Student: The target is the DUF6894 domain-containing protein from Alphaproteobacteria, and the binder is a nanobody, a single antibody domain of 126 residues. These are the two starting sequences, each numbered straight along the chain as shown, not by an antibody scheme.
Target: MPRYYFDAYDQSDLTRDEEGIHCDLRSEIQERAIDALPDMARDALPNGPNHDFRIQVRDESDRVVFRATLTLTSEWFEGGPAR
Starting nanobody: EVQLQASGGGLVQAGGSLRLSCAASGRTLIVGDMAWFRQAPGKEREFVTAIDKHGRRTSYTDSVKGRFTISRDNAKNTVYLEMNSLKPEDTAVYYCATRTLFEYSPLSEREAYHYWGQGTQVTVSS

The two are predicted to dock like this:
């Protein structure tokens, strides 16, 4: 059974997956990668007006086979509190 | 690297209560489900209880059901174990463990837990 490795990025800060997970189906890889993004955001936000989280999935040959990104952007408009 | 620190153990009379805690630190971004295991002298480490990342799903080994309660505080990256109606056979070193957000194995699957604390001793006298 093939193993896939789920590397997590908080902005440029990489947490490399050394263990990997056995997955047989494309849907298993996709679901696990995407499902992790809200939890990462829950744990790390708020932290500035813009923030990217990314899961990059590698196969056993170290090739990236899937990527998912969650992006926060925010901005102030005129009329909000002065401070 | 995730570091886990368990505390709250001690000596207690049978029928008594203790509360254990375990705090995670380091690269906690990927910390998912958390569990307690225990090891009595001369025995293999055994599953006690676990709680999923969201605090919704729990699992308990049969011998502790109704007596032990697991909970977690994600703001503190900490899991708790409330132990009531303690028995001498609960005497063991209690270890906390965690696994990544990507792990979907049953909560009791020991081999899925890759980060382990040093443990805290619980001794229940008769």
């Amino acid at each position: 059974m093939p193993r896939y490795y789920f590397d997590a990025y908080d902005q440029s800060d990489l947490t490399r997956d050394e263990e990997g997970i056995h997955c047989d189906l494309r849907s298993e890889i996709q679901e696990r990668a995407i499902d992790a993004l809200p939890d990462m955001a829950r744990d790390a936000l708020p932290n500035g007006p813009n923030h990217d989280f990314r899961i990059q999935v590698r196969d056993e040959s170290d090739r990236v086979v899937f990527r998912a990104t969650l992006t926060l952007t925010s901005e102030w408009f005129e009329g909000g509190p002065a401070r | 690297e995730v570091q886990l620190q368990a505390s709250g153990g001690g000596l207690v009379q049978a029928g008594g209560s203790l509360r254990l805690s375990c705090a995670a630190s380091g690269r906690t971004l990927i910390v998912g489900d958390m569990a307690w295991f225990r090891q009595a002298p001369g025995k293999e480490r055994e599953f006690v209880t676990a709680i999923d990342k969201h605090g919704r799903r729990t699992s308990y080994t049969d011998s502790v059901k109704g007596r032990f309660t697991i909970s977690r505080d994600n703001a503190k990256n900490t899991v708790y174990l409330e132990m009531n109606s303690l028995k001498p056979e609960d005497t063991a070193v209690y270890y906390c463990a965690t696994r990544t957000l990507f792990e979907y194995s049953p909560l009791s699957e020991r081999e899925a837990y890759h980060y382990w604390g040093q443990g805290t001793q619980v001794t229940v006298s008769s």
How does this design sit on the target?

Tutor: All three binding loops take part. In CDR1, the side chain of R27 hydrogen-bonds to the backbone of target L14 and rests on T15, L29 lies against D10 and M40, and I30 touches T15. In CDR2, K53 forms a salt bridge with D43 and H54 a hydrogen bond with D39. CDR3 contributes most. L101 covers A36 and D39, while F102 fills a mostly greasy pocket of F6, I21, A36 and I55, with its backbone hydrogen-bonded to R32. Y104 lies on R32 and hydrogen-bonds to D35, and H114 leans on E19. The target face is thus a nonpolar pocket beside a helix rich in acids. Every structure and every binding effect we discuss is computed, not measured, so whether any of these designs truly binds is unknown.

Student: Trial 1 makes one substitution in CDR1, L to W at position 29. How does it do?

Tutor: It is expected to reduce affinity, so the starting design remains the current lead. L29 touches D10 and M40 of the target, but the model cannot place W29 reliably, so its new contacts can't be read. Perhaps the much larger ring system is too bulky for the space leucine occupies.

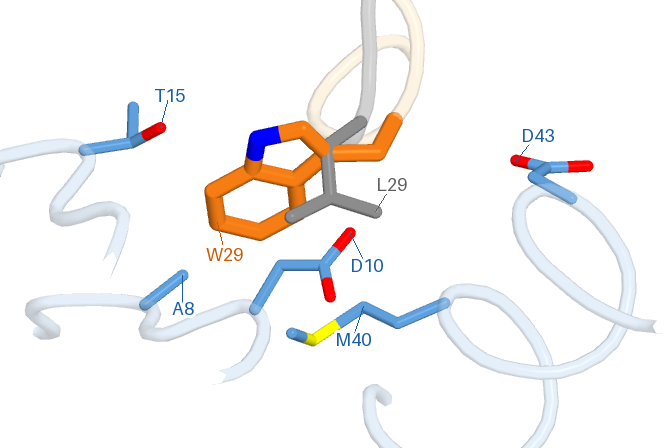
L to W at position 29, laid onto the earlier design's pose, near target D10 and M40, with the old side chain gray, the new one orange and the target's residues blue. Throughout, dashed lines are the polar contacts of just the one model drawn; the text counts only contacts that most of the models share.

Student: Trial 2 pairs L to N at position 29 with Y to E at position 104 in CDR3. What happens?

Tutor: Predicted affinity falls, and the start stays the current lead. Neither new side chain settles into a dependable position. N29 is polar where leucine offers M40 a greasy surface, and E104 brings a negative charge towards D35, which is also negative. Either could plausibly hurt, but the pair can't be separated here.

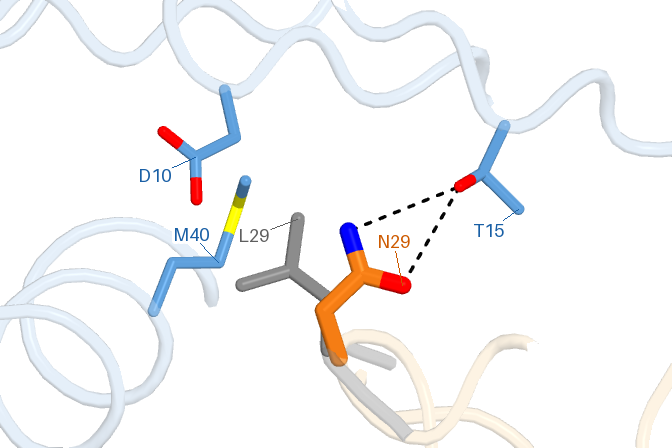
L to N at position 29, with target D10, T15 and M40.

Student: Trial 3 has three substitutions: R to P at position 27, I to E at position 30 and F to L at position 102. Where does that leave us?

Tutor: The triple is inferior by the score, and the lead is unchanged. The modelled positions of all three new residues are uncertain. P27 cannot offer the side-chain hydrogen bond that R27 makes to the backbone of L14, and L102 has no aromatic ring for the pocket around F6 and I55. Those are likely costs, though no single change can be blamed.

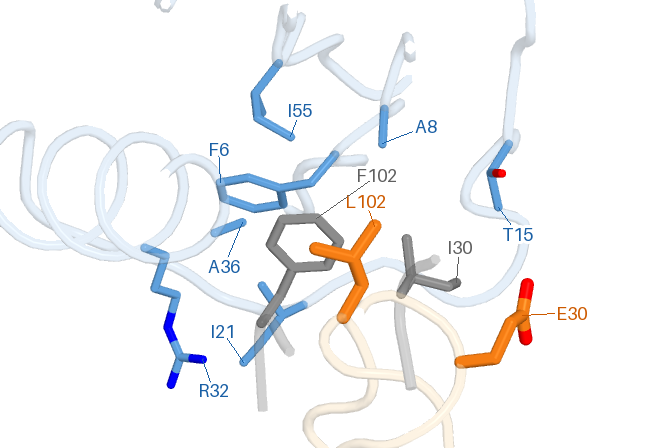
F to L at position 102 and I to E at position 30, with target F6, T15, I21, A36 and I55.

Student: Trial 4 returns to position 29 alone, L to A. Does a small side chain suit it?

Tutor: This one is predicted to be damaging, so the start is kept. Alanine is still nonpolar, but much shorter than the leucine that reaches D10 and M40, and the model gives it no firm placement. The likely reason is lost contact surface.

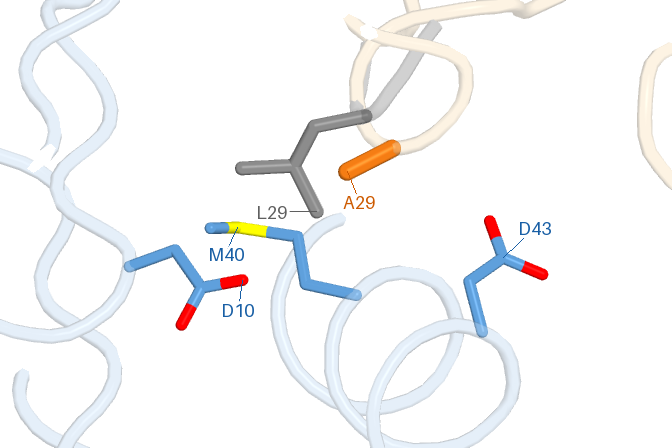
L to A at position 29, with target D10, M40 and D43.

Student: Trial 5 changes two CDR3 residues, L to Q at position 101 and Y to E at position 104. And the result?

Tutor: Affinity is expected to drop, and the lead does not move. L101 covers A36 and D39, while Y104 lies on R32 and hydrogen-bonds to D35; neither replacement is placed with any certainty. Q101 is polar where leucine is greasy, and E104 shares D35's negative charge. Both are reasonable suspects, but the trial doesn't tell them apart.

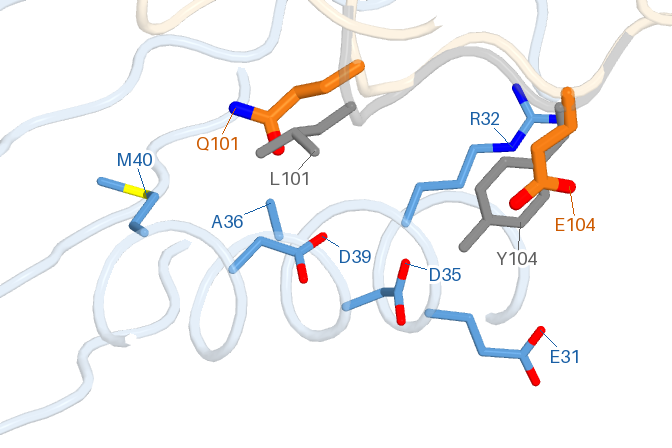
Y to E at position 104 and L to Q at position 101, with target R32, D35, A36 and D39.

Student: Trial 6 combines L to E at position 29, I to V at position 30 and F to I at position 102. How does the set fare?

Tutor: By the score it is inferior to the current lead, still the starting design. None of the three has a trustworthy position in the model. E29 puts a negative charge near D10, and I102 is greasy but has no ring. I to V is the mildest change of the three, yet its own effect stays hidden in the bundle.

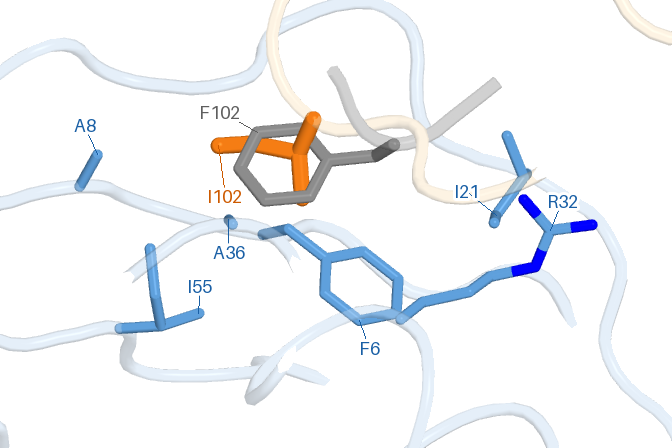
F to I at position 102, with target F6, I21, R32, A36 and I55.

Student: Trial 7 keeps I in place of F at position 102 but adds Y to K at position 104. Does that work?

Tutor: The pair is predicted to be damaging, and the start is retained. Neither residue is confidently placed. K104 is positive, so by charge alone it should suit D35; the missing ring at position 102 may be the greater problem, but with both changed at once that remains a guess.

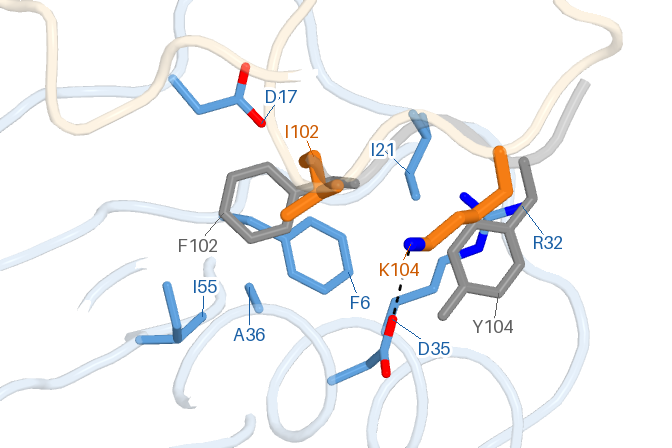
F to I at position 102 and Y to K at position 104, with target F6, I21, R32, D35 and I55.

Student: Trial 8 makes L to I at position 29, I to S at position 30 and F to V at position 102. What is the verdict?

Tutor: Predicted affinity falls again, leaving the lead as it was. The model is unsure of all three positions. V102 is much smaller than phenylalanine and would probably fill the pocket poorly. I29 is as greasy as leucine but branched differently, and its share of the loss can't be isolated.

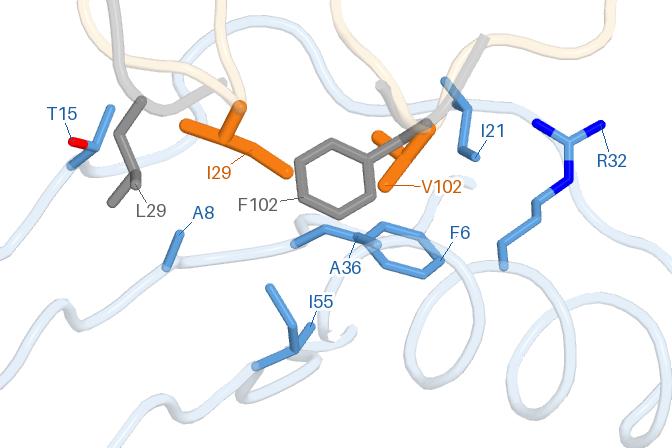
F to V at position 102 and L to I at position 29, with target F6, D10-side neighbours A8 and T15, and I21, A36 and I55.

Student: Trial 9 is a single substitution in CDR1, I to T at position 30. What does it do?

Tutor: It is superior by a large margin and becomes the current lead. Oddly, the contact is slight: I30 rests on T15, whereas T30 only grazes A8 and T15. A more polar residue may suit this thinly covered spot beside T15, but the contacts don't account for so large a gain.

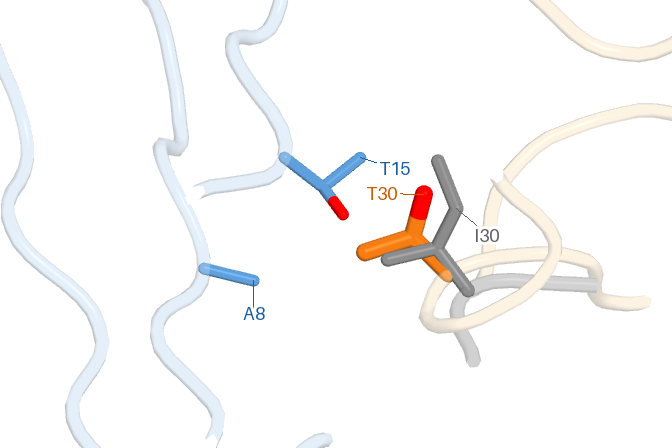
I to T at position 30, with target A8 and T15.

Student: Trial 10 builds on T30 with three CDR3 changes: L to V at position 101, F to T at position 102 and Y to H at position 104. How does it compare?

Tutor: It is expected to reduce affinity greatly, so the lead with T30 stands. In that lead, Y104 touches E31 as well as R32 and D35. All three new side chains lack a reliable placement. T102 is small and partly polar in a pocket that holds a large ring, which is probably costly, but the three effects are mixed.

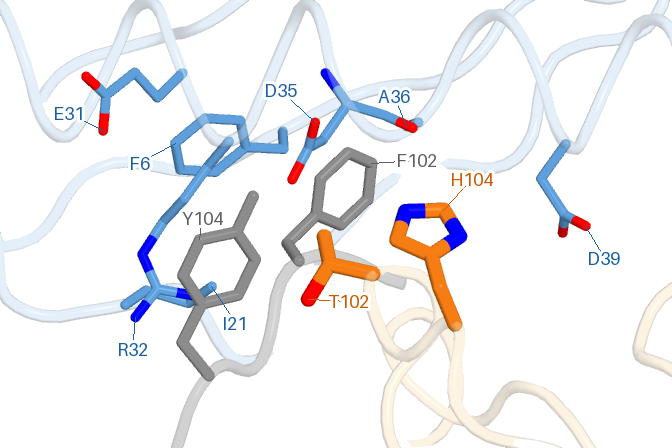
F to T at position 102 and Y to H at position 104, with target F6, I21, R32, D35 and A36.

Student: Trial 11 puts arginine in two places, H to R at position 54 in CDR2 and Y to R at position 104 in CDR3. Do they help?

Tutor: Together they are predicted to be advantageous, and both are carried forward beside T30. R54 replaces a hydrogen bond to D39 with a salt bridge, and R104 stays against R32 while forming a salt bridge with D35. Positive side chains facing target acids are a likely reason, though the credit is shared. T30 also sits more firmly on T15.

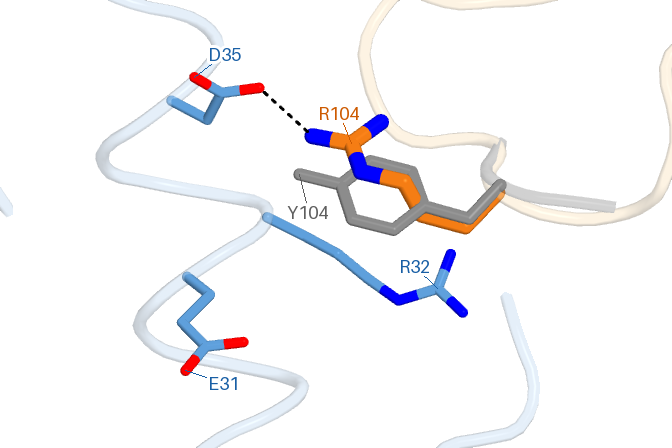
Y to R at position 104, with target E31, R32 and D35.

Student: Trial 12 tries K to R at position 53 and F to Y at position 102. Is either swap gentle enough?

Tutor: The pair is far inferior by the score, and the lead is unchanged. Yet R53 keeps the salt bridge with D43, and Y102 keeps the pocket contacts and adds a side-chain hydrogen bond to the backbone of F6. The one visible loss is L101's contact with D39. That hardly explains so large a drop, and the two swaps can't be separated.

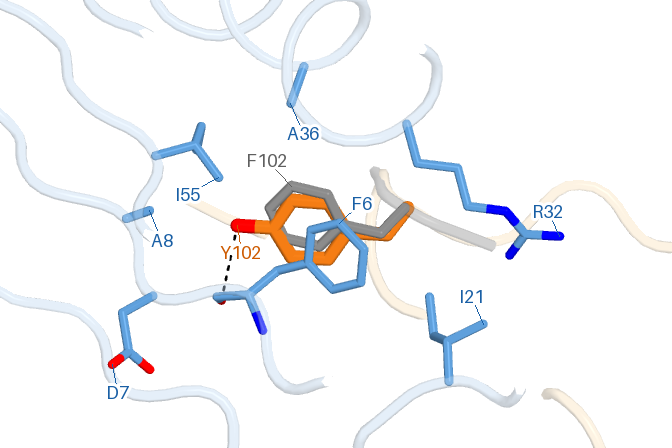
F to Y at position 102, with target F6, I21, R32, A36 and I55.

Student: Trial 13 goes back to CDR1, with L to A at position 29 and T to L at position 30. What do the predictions say?

Tutor: Predicted affinity falls sharply, so both residues stay as they are in the lead. There, L29 reaches A8, Y9, D10 and M40, and T30 touches T15. Neither replacement is placed dependably. A29 probably gives up much of that surface; what L30 contributes is unclear.

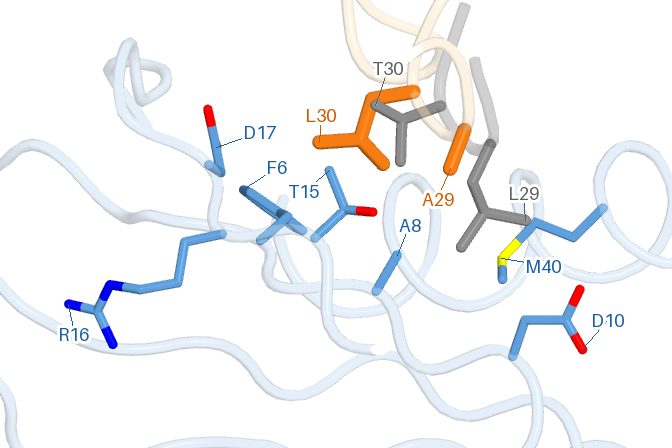
L to A at position 29 and T to L at position 30, with target A8, D10, T15 and M40.

Student: Trial 14 tests L to F at position 29 by itself. Can a ring fit there?

Tutor: It is predicted to be strongly damaging, and L29 is kept. F29 is clearly placed: it holds A8, D10 and M40, gains the target's F53 and loses Y9. Meanwhile F102 loses its contact with I21. The bulkier ring may disturb the neighbouring fit, although the contact changes look modest for so large a fall.

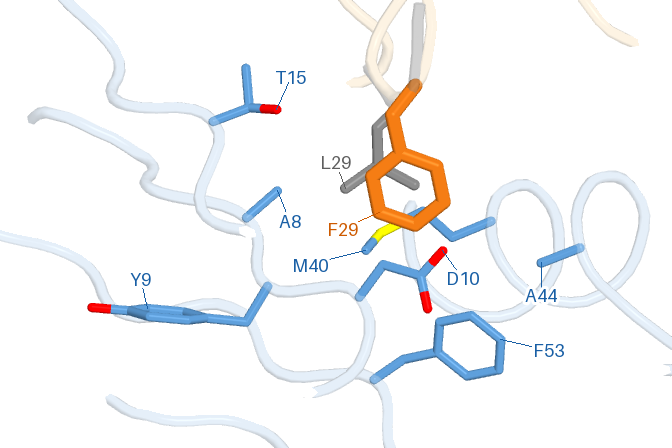
L to F at position 29, with target A8, Y9, D10, M40 and F53.

Student: Trial 15 joins T to S at position 30, F to H at position 102 and E to D at position 103. How does it rank?

Tutor: Far below the current lead, which is kept. The model commits to no position for any of the three. H102 has a ring, but a smaller and more polar one than phenylalanine, a likely handicap among F6, I21 and I55. E103 only skims I21 and R32 in the lead, so D103 seems a lesser suspect, but nothing isolates it.

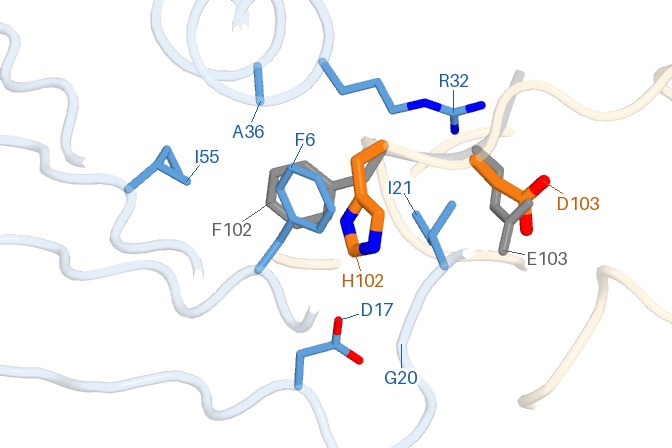
F to H at position 102 and E to D at position 103, laid onto the earlier design's pose, with target F6, I21, R32, A36 and I55.

Student: Trial 16 reverses the charge at one position, R to E at position 104. What follows?

Tutor: Affinity is expected to fall, so R104 stays. E104 does find a partner, a salt bridge with R32, and R54 gains contact with D39. But E104 gives up the salt bridge with D35 and sits close to that like-charged residue. Repulsion there probably outweighs the gain, and this trial tests the position alone.

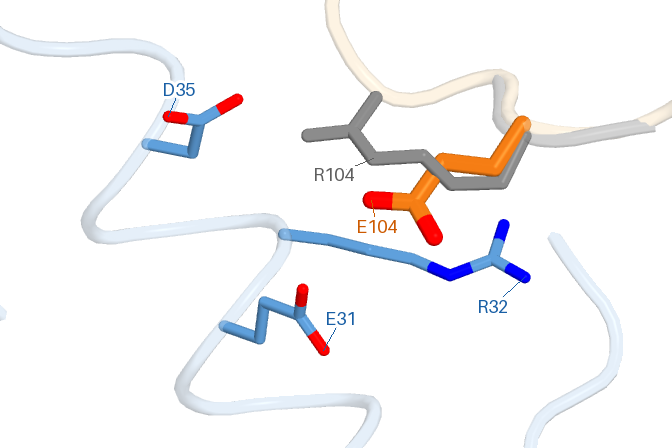
R to E at position 104, with target E31, R32 and D35.

Student: Trial 17 changes two CDR2 residues, D to S at position 52 and R to D at position 56. What do they do?

Tutor: The pair is superior by the score, and both changes join the lead. Neither position has a steady target contact before or after, and T30 even loosens its hold on T15. The contacts don't explain the gain, and the two changes can't be ranked against each other.

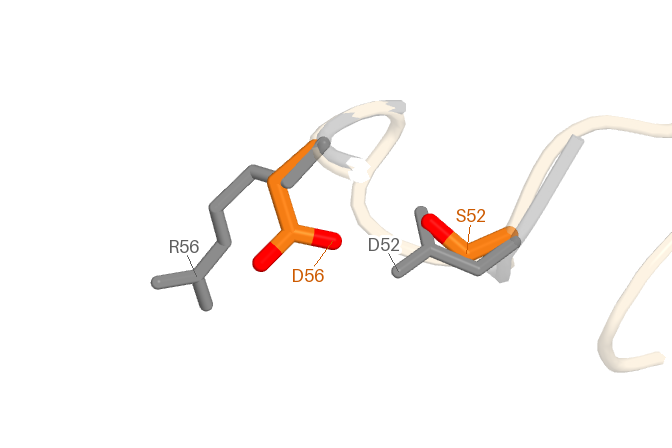
D to S at position 52 and R to D at position 56, with no target residue close enough to be drawn.

Student: Trial 18 makes T to N at position 30, F to Y at position 102 and R to H at position 104. Does the lead change?

Tutor: No; the triple is predicted to be severely damaging. All three new residues are left without a trustworthy position. In the lead, R104 has its salt bridge with D35, and histidine, which is often uncharged, is likely a weaker partner. N30 and Y102 may matter too, so the blame stays shared.

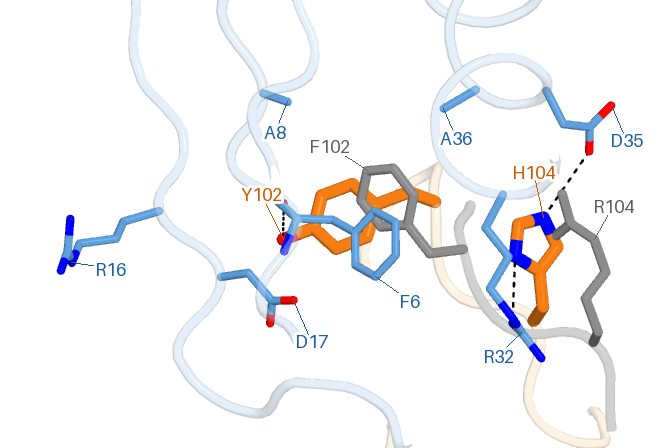
F to Y at position 102 and R to H at position 104, with target F6, R32, D35 and A36.

Student: Trial 19 combines T to V at position 30 with two CDR3 changes, E to S at position 111 and Y to N at position 115. And this one?

Tutor: Predicted affinity rises, and all three substitutions enter the lead. V30 grazes A8 and T15 just as T30 does, while positions 111 and 115 have no steady target contact before or after. The contacts therefore give no reason for the gain, and no one change can claim it.

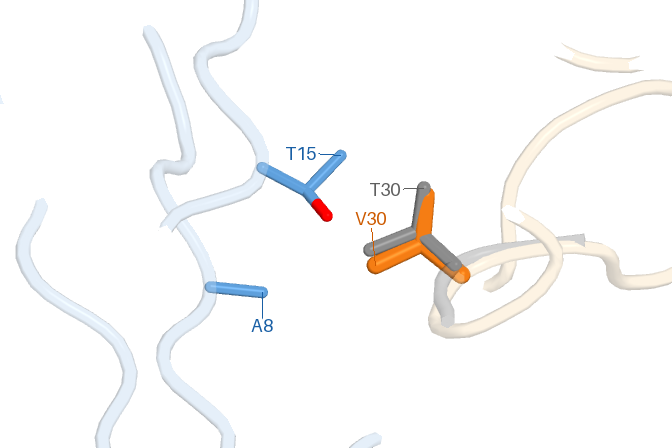
T to V at position 30, with target A8 and T15.

Student: Which design ends up best overall, and how does it sit?

Tutor: The last lead does, and it is predicted to be far superior to the start. It differs by V30, S52, R54, D56, R104, S111 and N115.
Final nanobody: EVQLQASGGGLVQAGGSLRLSCAASGRTLVVGDMAWFRQAPGKEREFVTAISKRGDRTSYTDSVKGRFTISRDNAKNTVYLEMNSLKPEDTAVYYCATRTLFERSPLSERSAYHNWGQGTQVTVSS
Its modelled interface is confident. R27 still hydrogen-bonds to the backbone of L14, and L29 covers A8, D10 and M40. K53 pairs with D43, R54 with D39 and R104 with D35. L101 lies on A36 and D39, F102 fills the pocket of F6, A36 and I55, E103 touches I21, and H114 meets E19.

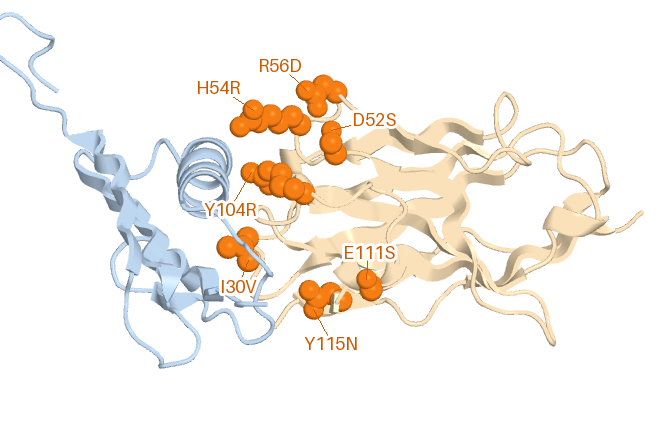
The whole final complex, with the target pale blue, the binder pale orange and the side chains that differ from the start shown as orange spheres.

Student: So what does this target want from a binder?

Tutor: The predictions favor a greasy anchor surrounded by positive charge. Position 29 is the best tested: leucine is preferred, since A, W and F each lose on their own, and N, E and I lose in combinations. At position 102, keep phenylalanine for the nonpolar pocket. L, I, V, T, H and Y all appear only in losing trials, but always with other changes, so that lesson is strong without being isolated.

Facing the acidic helix, positive side chains look best. R104 beats E104 in a direct test beside D35, and R54 opposite D39 arrives in the same winning pair as R104. K53 already pairs with D43, and there is no sign that arginine improves on it. Avoid placing negative charge near D35.

Other lessons are softer. Leucine at position 101 and arginine at position 27 are worth keeping, as their replacements appear only in losing combinations. Position 30 favors T over I, and V is accepted in a winning set, though V also appears in a losing one; E, S, N and L occur only in losing sets. Finally, changes at positions 52, 56, 111 and 115 accompany gains without touching the target, so contacts alone don't capture everything the predictions reward.